Designing an antibody Fv against ClpS

The target is the Clp protease adaptor ClpS from Cytophagia: MRLSYKEQESVDVLEEVVEEDLCDLVVFNDDVNTFEHVINILMKVCKHSAEQAEQCTLLIHYKGKCTVKHGSFTELRPMCESILDAGITATVM

The starting Fv, numbered sequentially along each chain, is: VH: QVQLQQPGAELVKPGASVKLSCKASGYTITGFGMNWVKQRPGQGLEWIGNIIAVFSLTNYNERFKSKATLTVDTSSSTAYMQLSSLTSDDSAVYYCARHLGVSTGIGYWGQGTLVTVSA VL: EIVMTQAAPSVPVTPGESVSISCRSSKSLVNDVGNSLLYWFLQRPGQSPQLLIYRASKRASGVPDRFSGSGSGTAFTLRISRVEAEDVGVYYCLQTIQEPYTFGAGTKLELK

This is the structural model for those sequences.
């Protein structure tokens, strides 16, 4: 008998309880891009509402960065690449 | 090419108001913050404030809050600073200066407007 | 509000020499991402200020590599190697970490 039948939901618990490492998609300010460009890219790529994108862009301006999305690395990487392709500095951390 | 065009001079009377213009070309004026800077003859530079039109946000140096009012007219691509209740202490060159990007750095300057307050 | 101090009001120089101009801030200029929000400008006689260095050490577009910035936190240096006649003017530092933005009083570079 398996020890932890707590693993008895082992099939589903095994798969879903094993938490992926949560990462942050972070966007940084720069000395090139407009406020509107940053706002539009956050809405397009990160699916921000206009209000959310504006708030993040203000934080980017005044604080230098903003975490714009939480998720797994697999989920965030293509978003980060899209932001980088748009000429905005970003990383997954 | 980014350019900020300011009139060269304004002659005004004590107690009056003046509205200084800064016409932007080579970019969309709402895309960046616009800063205003005072320089008295033979003296250094003093930040007056800025306006970030996309957020309808104005920030003032406390020293200038009752003196300066910043606005932007997007249809004419022009930033304005109104100076009220002019005295001889307001005689100076006034520059507009644009933010470099989404950061707080300042990089593109107009040529300045010399304001002379005399009776 | 942050006080920016440029201790030398003027620096005489012979063309071809190297010089350094100092700027100190009363508080750290480092933001949450580790950048020092310190900027250097040159105001040539009769002209508006021109950006030379942003974020303490990065040269603005079109600025010759004989201009370099260094320092972090509260102490900063602009270095000009092989000074040329066109480098004459007043050099200002600026902080933008905190409003009001504040400039140093300026350091005038003069030819001997």
């Amino acid at each position: 008998m398996r020890l932890s039948y707590k693993e008895q939901e082992s099939v589903d618990v095994l798969e879903e309880v094993v938490e992926e490492d949560l990462c942050d998609l972070v966007v940084f300010n720069d000395d090139v891009n407009t406020f509107e460009h940053v706002i539009n890219i956050l809405m397009k790529v990160c699916k921000h509402s206009a209000e959310q994108a504006e708030q993040c862009t203000l934080l980017i301006h005044y604080k230098g960065k903003c975490t714009v999305k939480h998720g797994s690395f697999t989920e965030l990487r293509p978003m980060c690449e899209s932001i980088l392709d748009a000429g905005i500095t970003a990383t997954v951390m | 090419q980014v350019q900020l065009q300011q009139p060269g001079a304004e002659l005004v009377k004590p107690g009056a108001s003046v509205k200084l213009s800064c016409k932007a070309s080579g970019y969309t004026i709402t895309g960046f913050g616009m800063n205003w800077v005072k320089q008295r003859p033979g003296q250094g530079l003093e930040w007056i404030g800025n306006i970030i039109a996309v957020f309808s946000l104005t920030n003032y140096n406390e020293r200038f809050k009752s003196k300066a009012t910043l606005t932007v007219d997007t249809s004419s691509s022009t930033a304005y600073m109104q100076l009220s209740s002019l005295t001889s202490d307001d005689s100076a060159v006034y520059y507009c200066a644009r933010h470099l990007g989404v950061s707080t750095g300042i990089g593109y300057w107009g040529q300045g407007t010399l304001v002379t307050v005399s009776a | 509000e942050i006080v920016m101090t440029q201790a030398a009001p003027s620096v005489p120089v012979t063309p071809g020499e190297s010089v350094s101009i100092s700027c100190r801030s009363s508080k750290s200029l480092v933001n949450d991402v580790g950048n020092s929000l310190l900027y250097w400008f040159l105001q040539r006689p009769g002209q508006s200020p021109q950006l030379l260095i942003y974020r303490a050490s990065k040269r603005a577009s079109g600025v010759p590599d004989r201009f370099s910035g260094s320092g972090s936190g509260t102490a900063f240096t602009l270095r000009i190697s092989r000074v040329e006649a066109e480098d004459v003017g007043v050099y200002y530092c600026l902080q933008t970490i905190q409003e009001p933005y504040t400039f140093g009083a300026g350091t005038k570079l003069e030819l001997k």

All the structures and binding effects described here come from computer prediction, and none has been measured in the laboratory.

1. VH G101A is predicted to weaken binding relative to the starting design, our first template. In CDR-H3, Gly101 lies lightly against the target's Asp30–Asn33 loop. Alanine presses on the target's Asp31 and Val32, but VH Val102 loses its backbone hydrogen bond to target Asp30, and VH Ser103 its packing against target Asn29. Even a methyl group seems enough to displace the neighbouring residues.

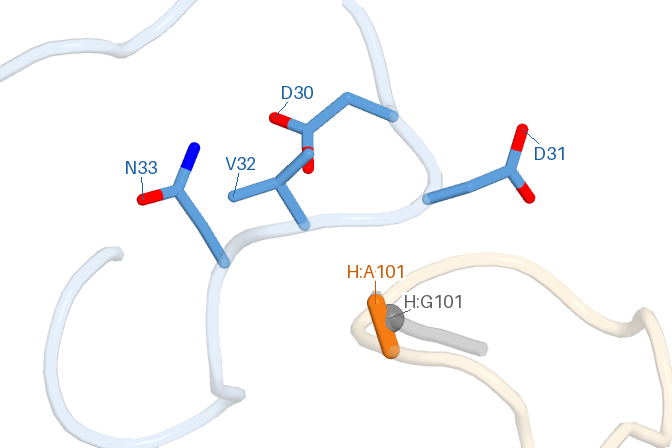
VH G101A beside target Asp30, Asp31, Val32 and Asn33, with the old side chain gray, the new one orange and the target's residues blue. Here and below, any dashes link polar atoms that lie close in one sampled model; only those that persist from model to model count as bonds in the text.

2. With VH T30I, the Fv is less likely to bind, by the model. Thr30 in CDR-H1 hydrogen-bonds to the target's Glu36. Isoleucine is also branched but has no hydroxyl, and it only grazes that carboxylate. VH Val102 loses contact with target Val38 as well. The missing hydrogen bond is the simplest explanation.

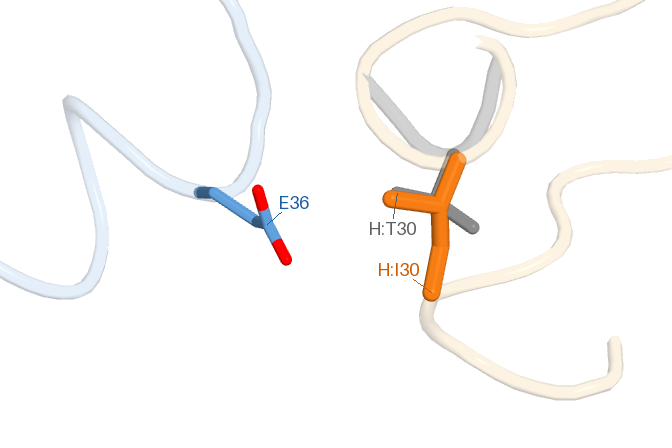
VH T30I and the target's Glu36.

3. VH G33V + L57R + H99W + G101L is predicted to weaken binding greatly. In the template, Leu57 rests against the target's Tyr62, while Gly33, His99 and Gly101 skim the target's Phe35, His61 and Asp30–Asn33 loop, respectively. Every replacement is larger, so crowding is plausible, but the model cannot place this mutant reliably and no single change can be blamed.

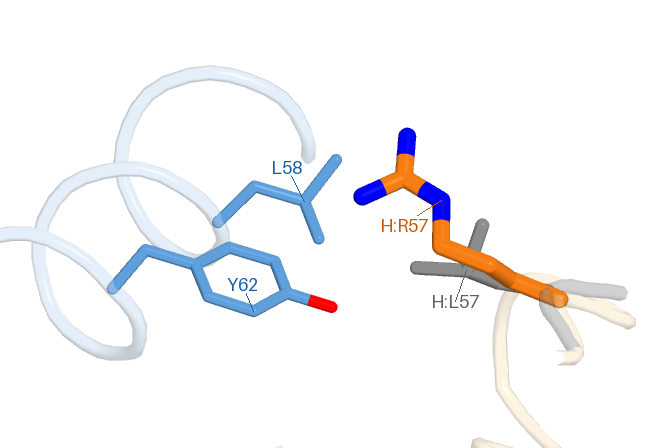
VH L57R near target Leu58 and Tyr62, with the mutant overlaid on the template's pose.

4. VL N31P leaves predicted binding about the same. Asn31 in CDR-L1 only brushes the target's Lys63 and Gly64, and proline makes no consistent contact. So faint an interaction apparently contributes little here, and the template keeps its asparagine.

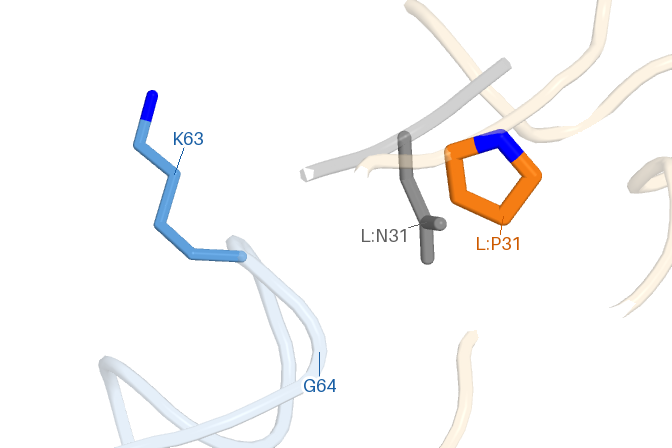
VL N31P beside the target's Lys63 and Gly64.

5. The mutant VH T30S + G31P + S103L + VL Y54A is far less likely to bind, by the model, and has no dependable pose. In the template, VH Thr30 hydrogen-bonds to target Glu36, VH Gly31 pairs backbones with target Phe35, and VL Tyr54 lies against target Asp31. VH Ser103 hydrogen-bonds to the target's Asp30, Asp31 and His61. Leucine lacks serine's hydroxyl, proline restricts the backbone and alanine removes a ring, so several supports may fail together.

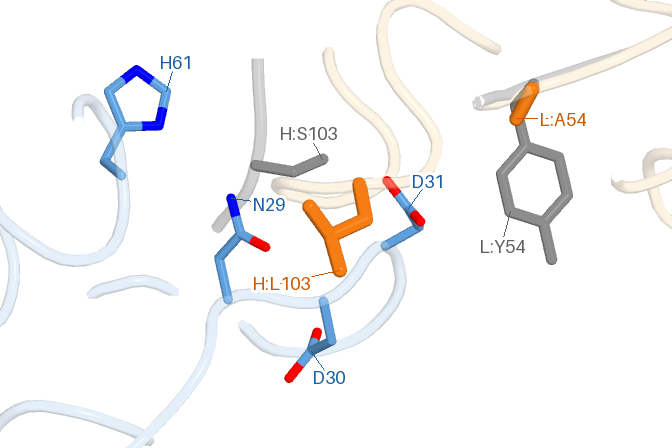
VH S103L and VL Y54A with target Asn29, Asp30, Asp31 and His61, overlaid on the template's pose.

6. For VH I52D, the model predicts much weaker binding. Ile52 in CDR-H2 packs against the target's Phe35, whereas the aspartate mutant yields no trustworthy complex. A carboxylate is costly to strip of water, and an aromatic face offers little in return, so this position probably needs a hydrophobic side chain.

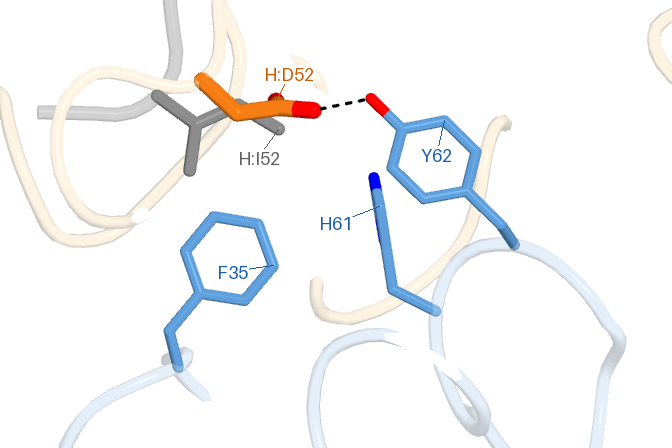
VH I52D among the target's Phe35, His61 and Tyr62.

7. VH N59L + L100I is predicted to weaken binding sharply. Leu59 still touches the target's Tyr62 but cannot make the hydrogen bond that Asn59 does. Ile100 lies against target Asp31 just as Leu100 does, and VL Arg55 loses its hydrogen bond to target Asn29. The lost polar contacts may account for the drop, though the two changes are not tested separately.

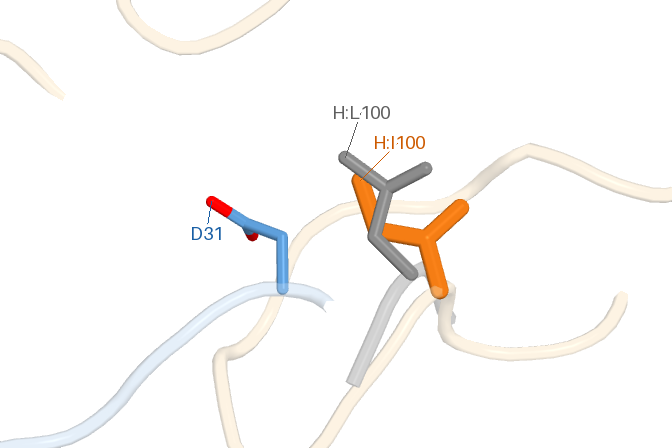
VH L100I against the target's Asp31.

8. VH T30G + I52V + G101Y + VL R55K makes the Fv far less likely to bind, by the model. The changes remove the hydroxyl that meets target Glu36, trim a side chain on target Phe35 and put a ring at the close-fitting VH position 101. They also replace the arginine that hydrogen-bonds to target Asn29 and forms a salt bridge with target Asp31. With no credible pose, their effects cannot be told apart.

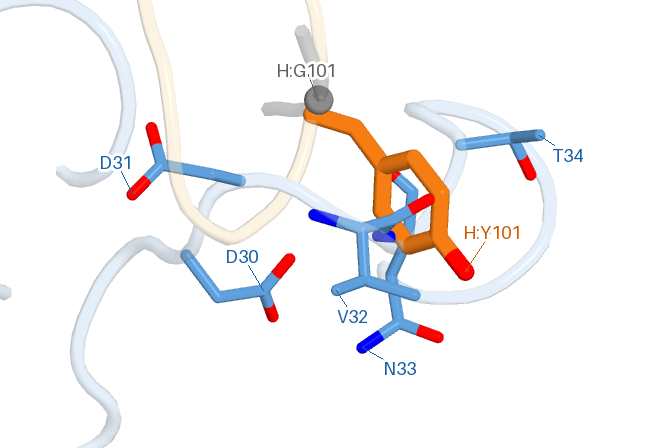
VH G101Y along target Asp30 to Thr34, with the mutant overlaid on the template's pose.

9. VH V54L + T104P is predicted to strengthen binding, and becomes the template. Leu54 keeps valine's contacts with the target's Phe35 and Glu36, and Pro104 keeps threonine's with target His61. Elsewhere, VL Asp32 gains contact with target Lys65, while VH Phe55 loses target Thr57 and VH Ser103 loses its backbone hydrogen bond to target His61. Leucine may fit more snugly, or proline may stiffen CDR-H3, but the contacts do not settle the cause.

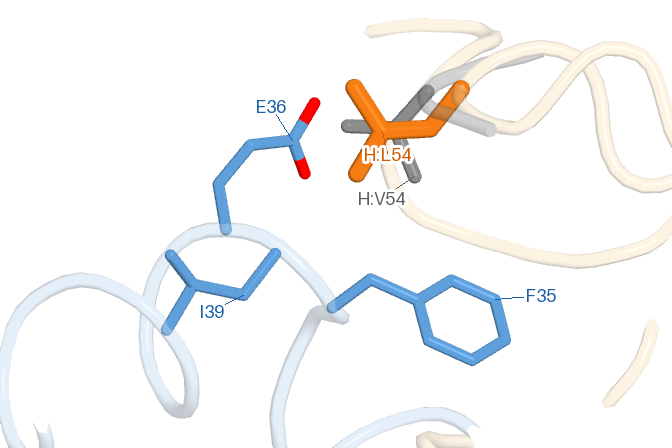
VH V54L with the target's Phe35, Glu36 and Ile39.

10. With VH S103T, predicted binding weakens greatly. Threonine preserves serine's hydrogen bonds to the backbone of target Asp30, but trades the bond to target Asp31 for one to target Asn29. Next door, VH Val102 loses packing against target Asp30 and gains it against target His61. In this template the added methyl group may shift the loop unfavorably, although so modest a rearrangement hardly explains so large a loss.

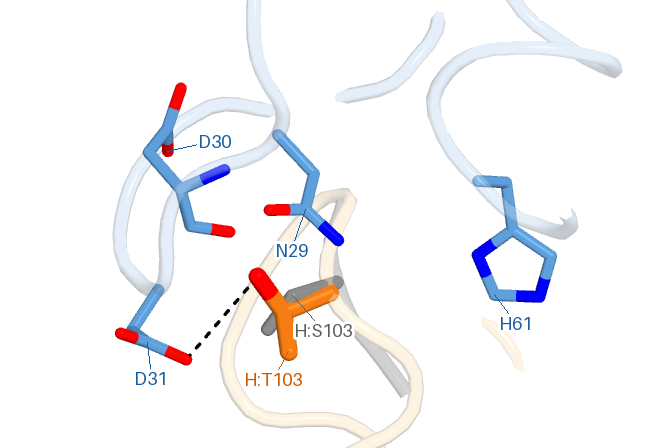
VH S103T with the target's Asn29, Asp30, Asp31 and His61.

11. VH F32L + G33N + G101D + VL Y39R is far less likely to bind, by the model, which finds no convincing placement for it. VH Phe32 normally rests on target Thr34, while the other three positions make only glancing contacts. An aspartate at VH 101 would sit beside the target's Asp30 and Asp31, so charge repulsion is one possible cause among several.

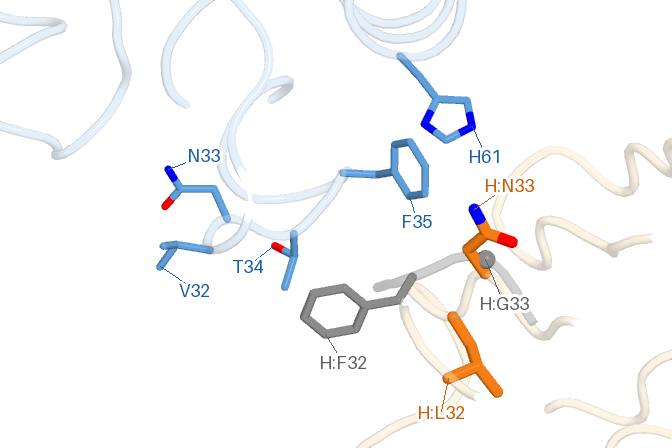
VH F32L and G33N near target Val32 to Phe35 and His61, overlaid on the template's pose.

12. For VH G31W + G101T + VL V33F + Y54K, the prediction is much weaker binding. New contacts do form: VH Trp31 hydrogen-bonds to target Glu36, VH Thr101 to the backbone of target Asp30, VL Phe33 reaches target Thr89, and VL Lys54 makes a salt bridge with target Asp31. However, the backbone bond from VH 31 to target Phe35 disappears, as do the Glu36 bond of VH Thr30 and the packing of VH Leu54. The added bulk seems to dislodge contacts worth more than those it brings.

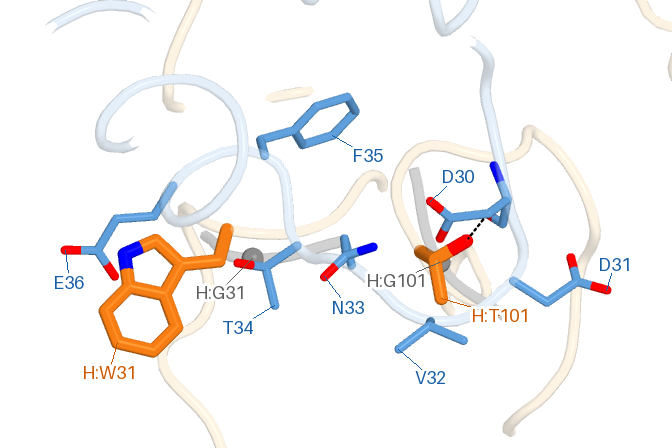
VH G101T and G31W along the target's Asp30 to Glu36.

13. VH I52L makes the Fv more likely to bind, by the model, and is carried forward. Leucine stays on the target's Phe35 and exchanges isoleucine's contact with target His61 for one with target Tyr62. VH Phe55 regains target Thr57, and VH Val102 picks up target Ile60. Moving the branch point while keeping size and hydrophobicity probably lets the neighbours settle better.

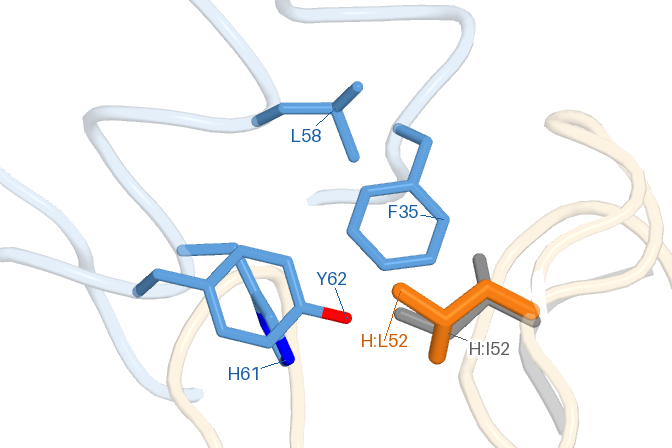
VH I52L among the target's Phe35, Leu58, His61 and Tyr62.

14. VH G31N + F55L + H99N + G101N is predicted to weaken binding severely, leaving the pose uncertain. In the template, Phe55 spans the target's Phe35, Ile39, Glu54, Thr57 and Leu58, a largely nonpolar patch that leucine would cover less fully. The mutant also replaces two glycines lying close to the target and the histidine near target His61, so the loss cannot be assigned to the ring alone.

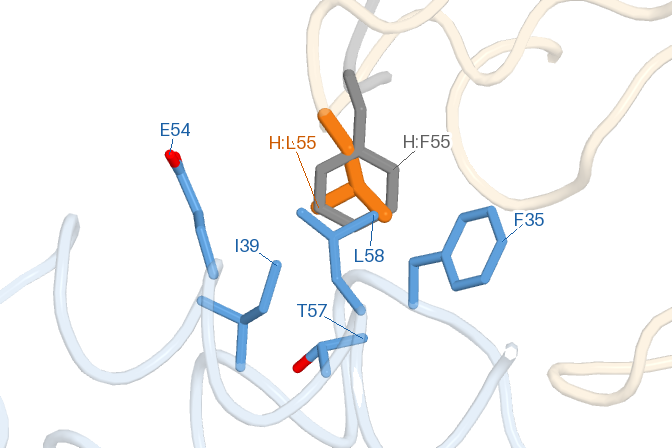
VH F55L with the target's Phe35, Ile39, Glu54, Thr57 and Leu58.

15. The mutant VH T30R + V102P is far less likely to bind, by the model. Arg30 gives up threonine's hydrogen bond to target Glu36 and forms no salt bridge in its place. Pro102 loses valine's backbone bonds to target Asp30 and Asn33, along with its packing against target Asn29, Phe35, Val38 and Ile60. VH Ser103 also loses a bond to target Asp30. Proline has no amide hydrogen to donate, which may explain part of the damage.

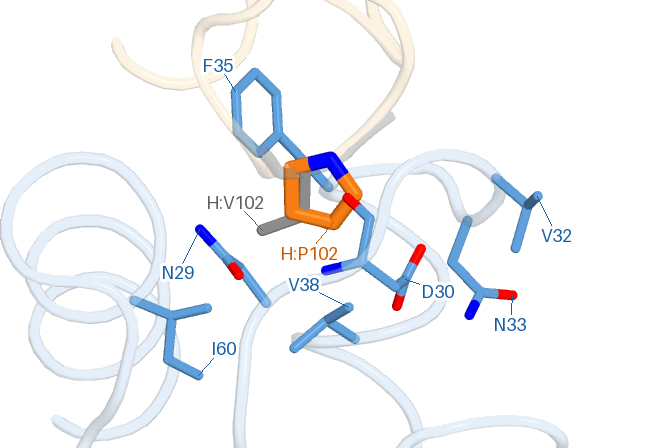
VH V102P with the target's Asn29, Asp30, Val32, Asn33, Phe35, Val38 and Ile60.

16. VH V102W + S103T + VL V33A + K58N is predicted to strengthen binding, and becomes the template. Trp102 keeps valine's packing partners and adds the target's Val27, Phe28, Asp30, Thr57 and His61. It loses the backbone bond to target Asn33 but gains a hydrogen bond to the backbone of target Thr57. Thr103 again bonds to target Asn29 instead of Asp31.

In VL, Ala33 stays on target Phe28 and reaches Gly64, Asn31 and Asp32 engage target Lys63, and position 58 remains without a stable contact. Tryptophan filling a pocket is the likeliest source of the gain, but no mutant isolates it. S103T, unfavorable alone in mutant 10, is either suited to this new setting or outweighed by the other changes.

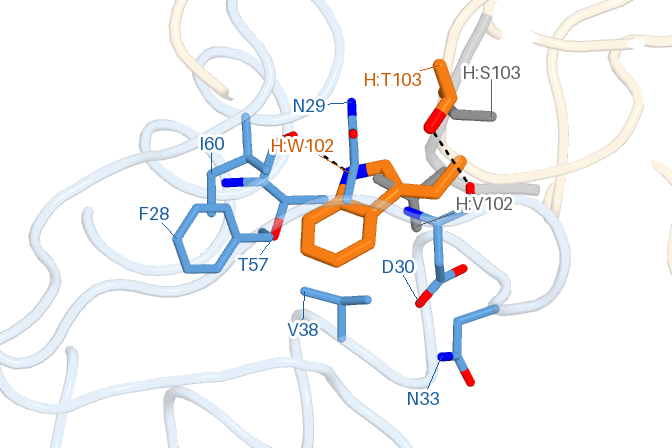
VH V102W and S103T with the target's Phe28, Asn29, Asp30, Asn33, Val38, Thr57 and Ile60.

17. With VL A33G, predicted binding is essentially unchanged. Alanine's packing against the target's Phe28 and Gly64 fades to light contact, while VL Arg55 regains packing against target Asp31. The methyl group appears to matter little, and the template keeps Ala33.

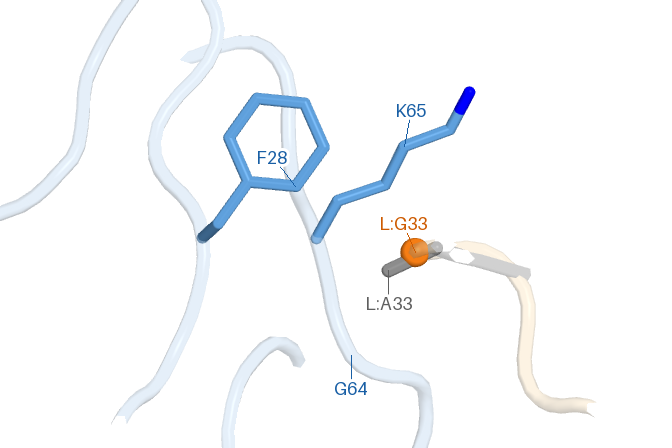
VL A33G near the target's Phe28, Gly64 and Lys65.

The best design overall is mutant 16, which carries VH I52L + V54L + V102W + S103T + T104P + VL V33A + K58N. It is predicted to bind much more strongly than the starting Fv, and the model is confident of its interface.

Its sequence is: VH: QVQLQQPGAELVKPGASVKLSCKASGYTITGFGMNWVKQRPGQGLEWIGNILALFSLTNYNERFKSKATLTVDTSSSTAYMQLSSLTSDDSAVYYCARHLGWTPGIGYWGQGTLVTVSA VL: EIVMTQAAPSVPVTPGESVSISCRSSKSLVNDAGNSLLYWFLQRPGQSPQLLIYRASNRASGVPDRFSGSGSGTAFTLRISRVEAEDVGVYYCLQTIQEPYTFGAGTKLELK

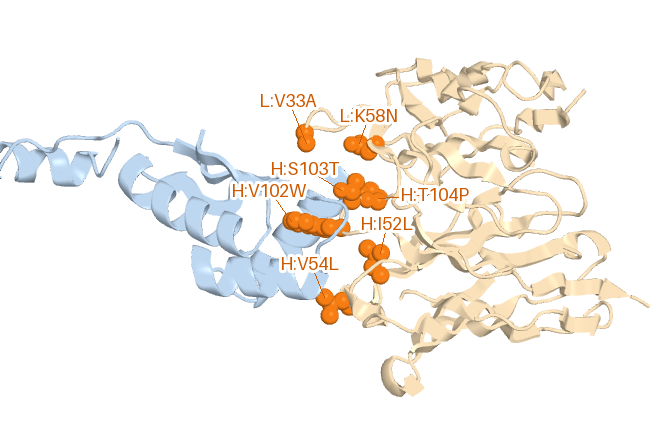
The whole final complex, with ClpS pale blue, the Fv pale orange and the side chains that differ from the start as orange spheres.

Against ClpS, the predictions favor a hydrophobic core supplied by VH. The best design places tryptophan at VH 102, among the target's Val27, Phe35, Val38, Thr57, Ile60 and His61, where the indole can both pack and donate a hydrogen bond. Around target Phe35, leucine is preferred at VH 52, accompanied by Leu54 and the broad ring of Phe55. VH Pro104 rests on target His61.

Around that core, the predictions favor keeping well-placed polar partners: VH Thr30 for target Glu36, VH Asn59 for target Tyr62, a small hydroxyl-bearing residue at VH 103 for the target's Asn29–Asp31 segment, and VL Arg55 for target Asp31. Backbone hydrogen bonds from VH Gly31 to target Phe35, and from VH 102 and 103 to target Asp30, also hold the modelled interface together. VL positions 31 and 33 look more tolerant.

The predictions argue against any side chain at VH 101, a negative charge at VH 52, a nonpolar replacement for VH Thr30, and threonine at VH 103 as a lone change beside Val102. Proline at VH 102 and replacements for VH Gly31 also look risky, though they appear only alongside other changes.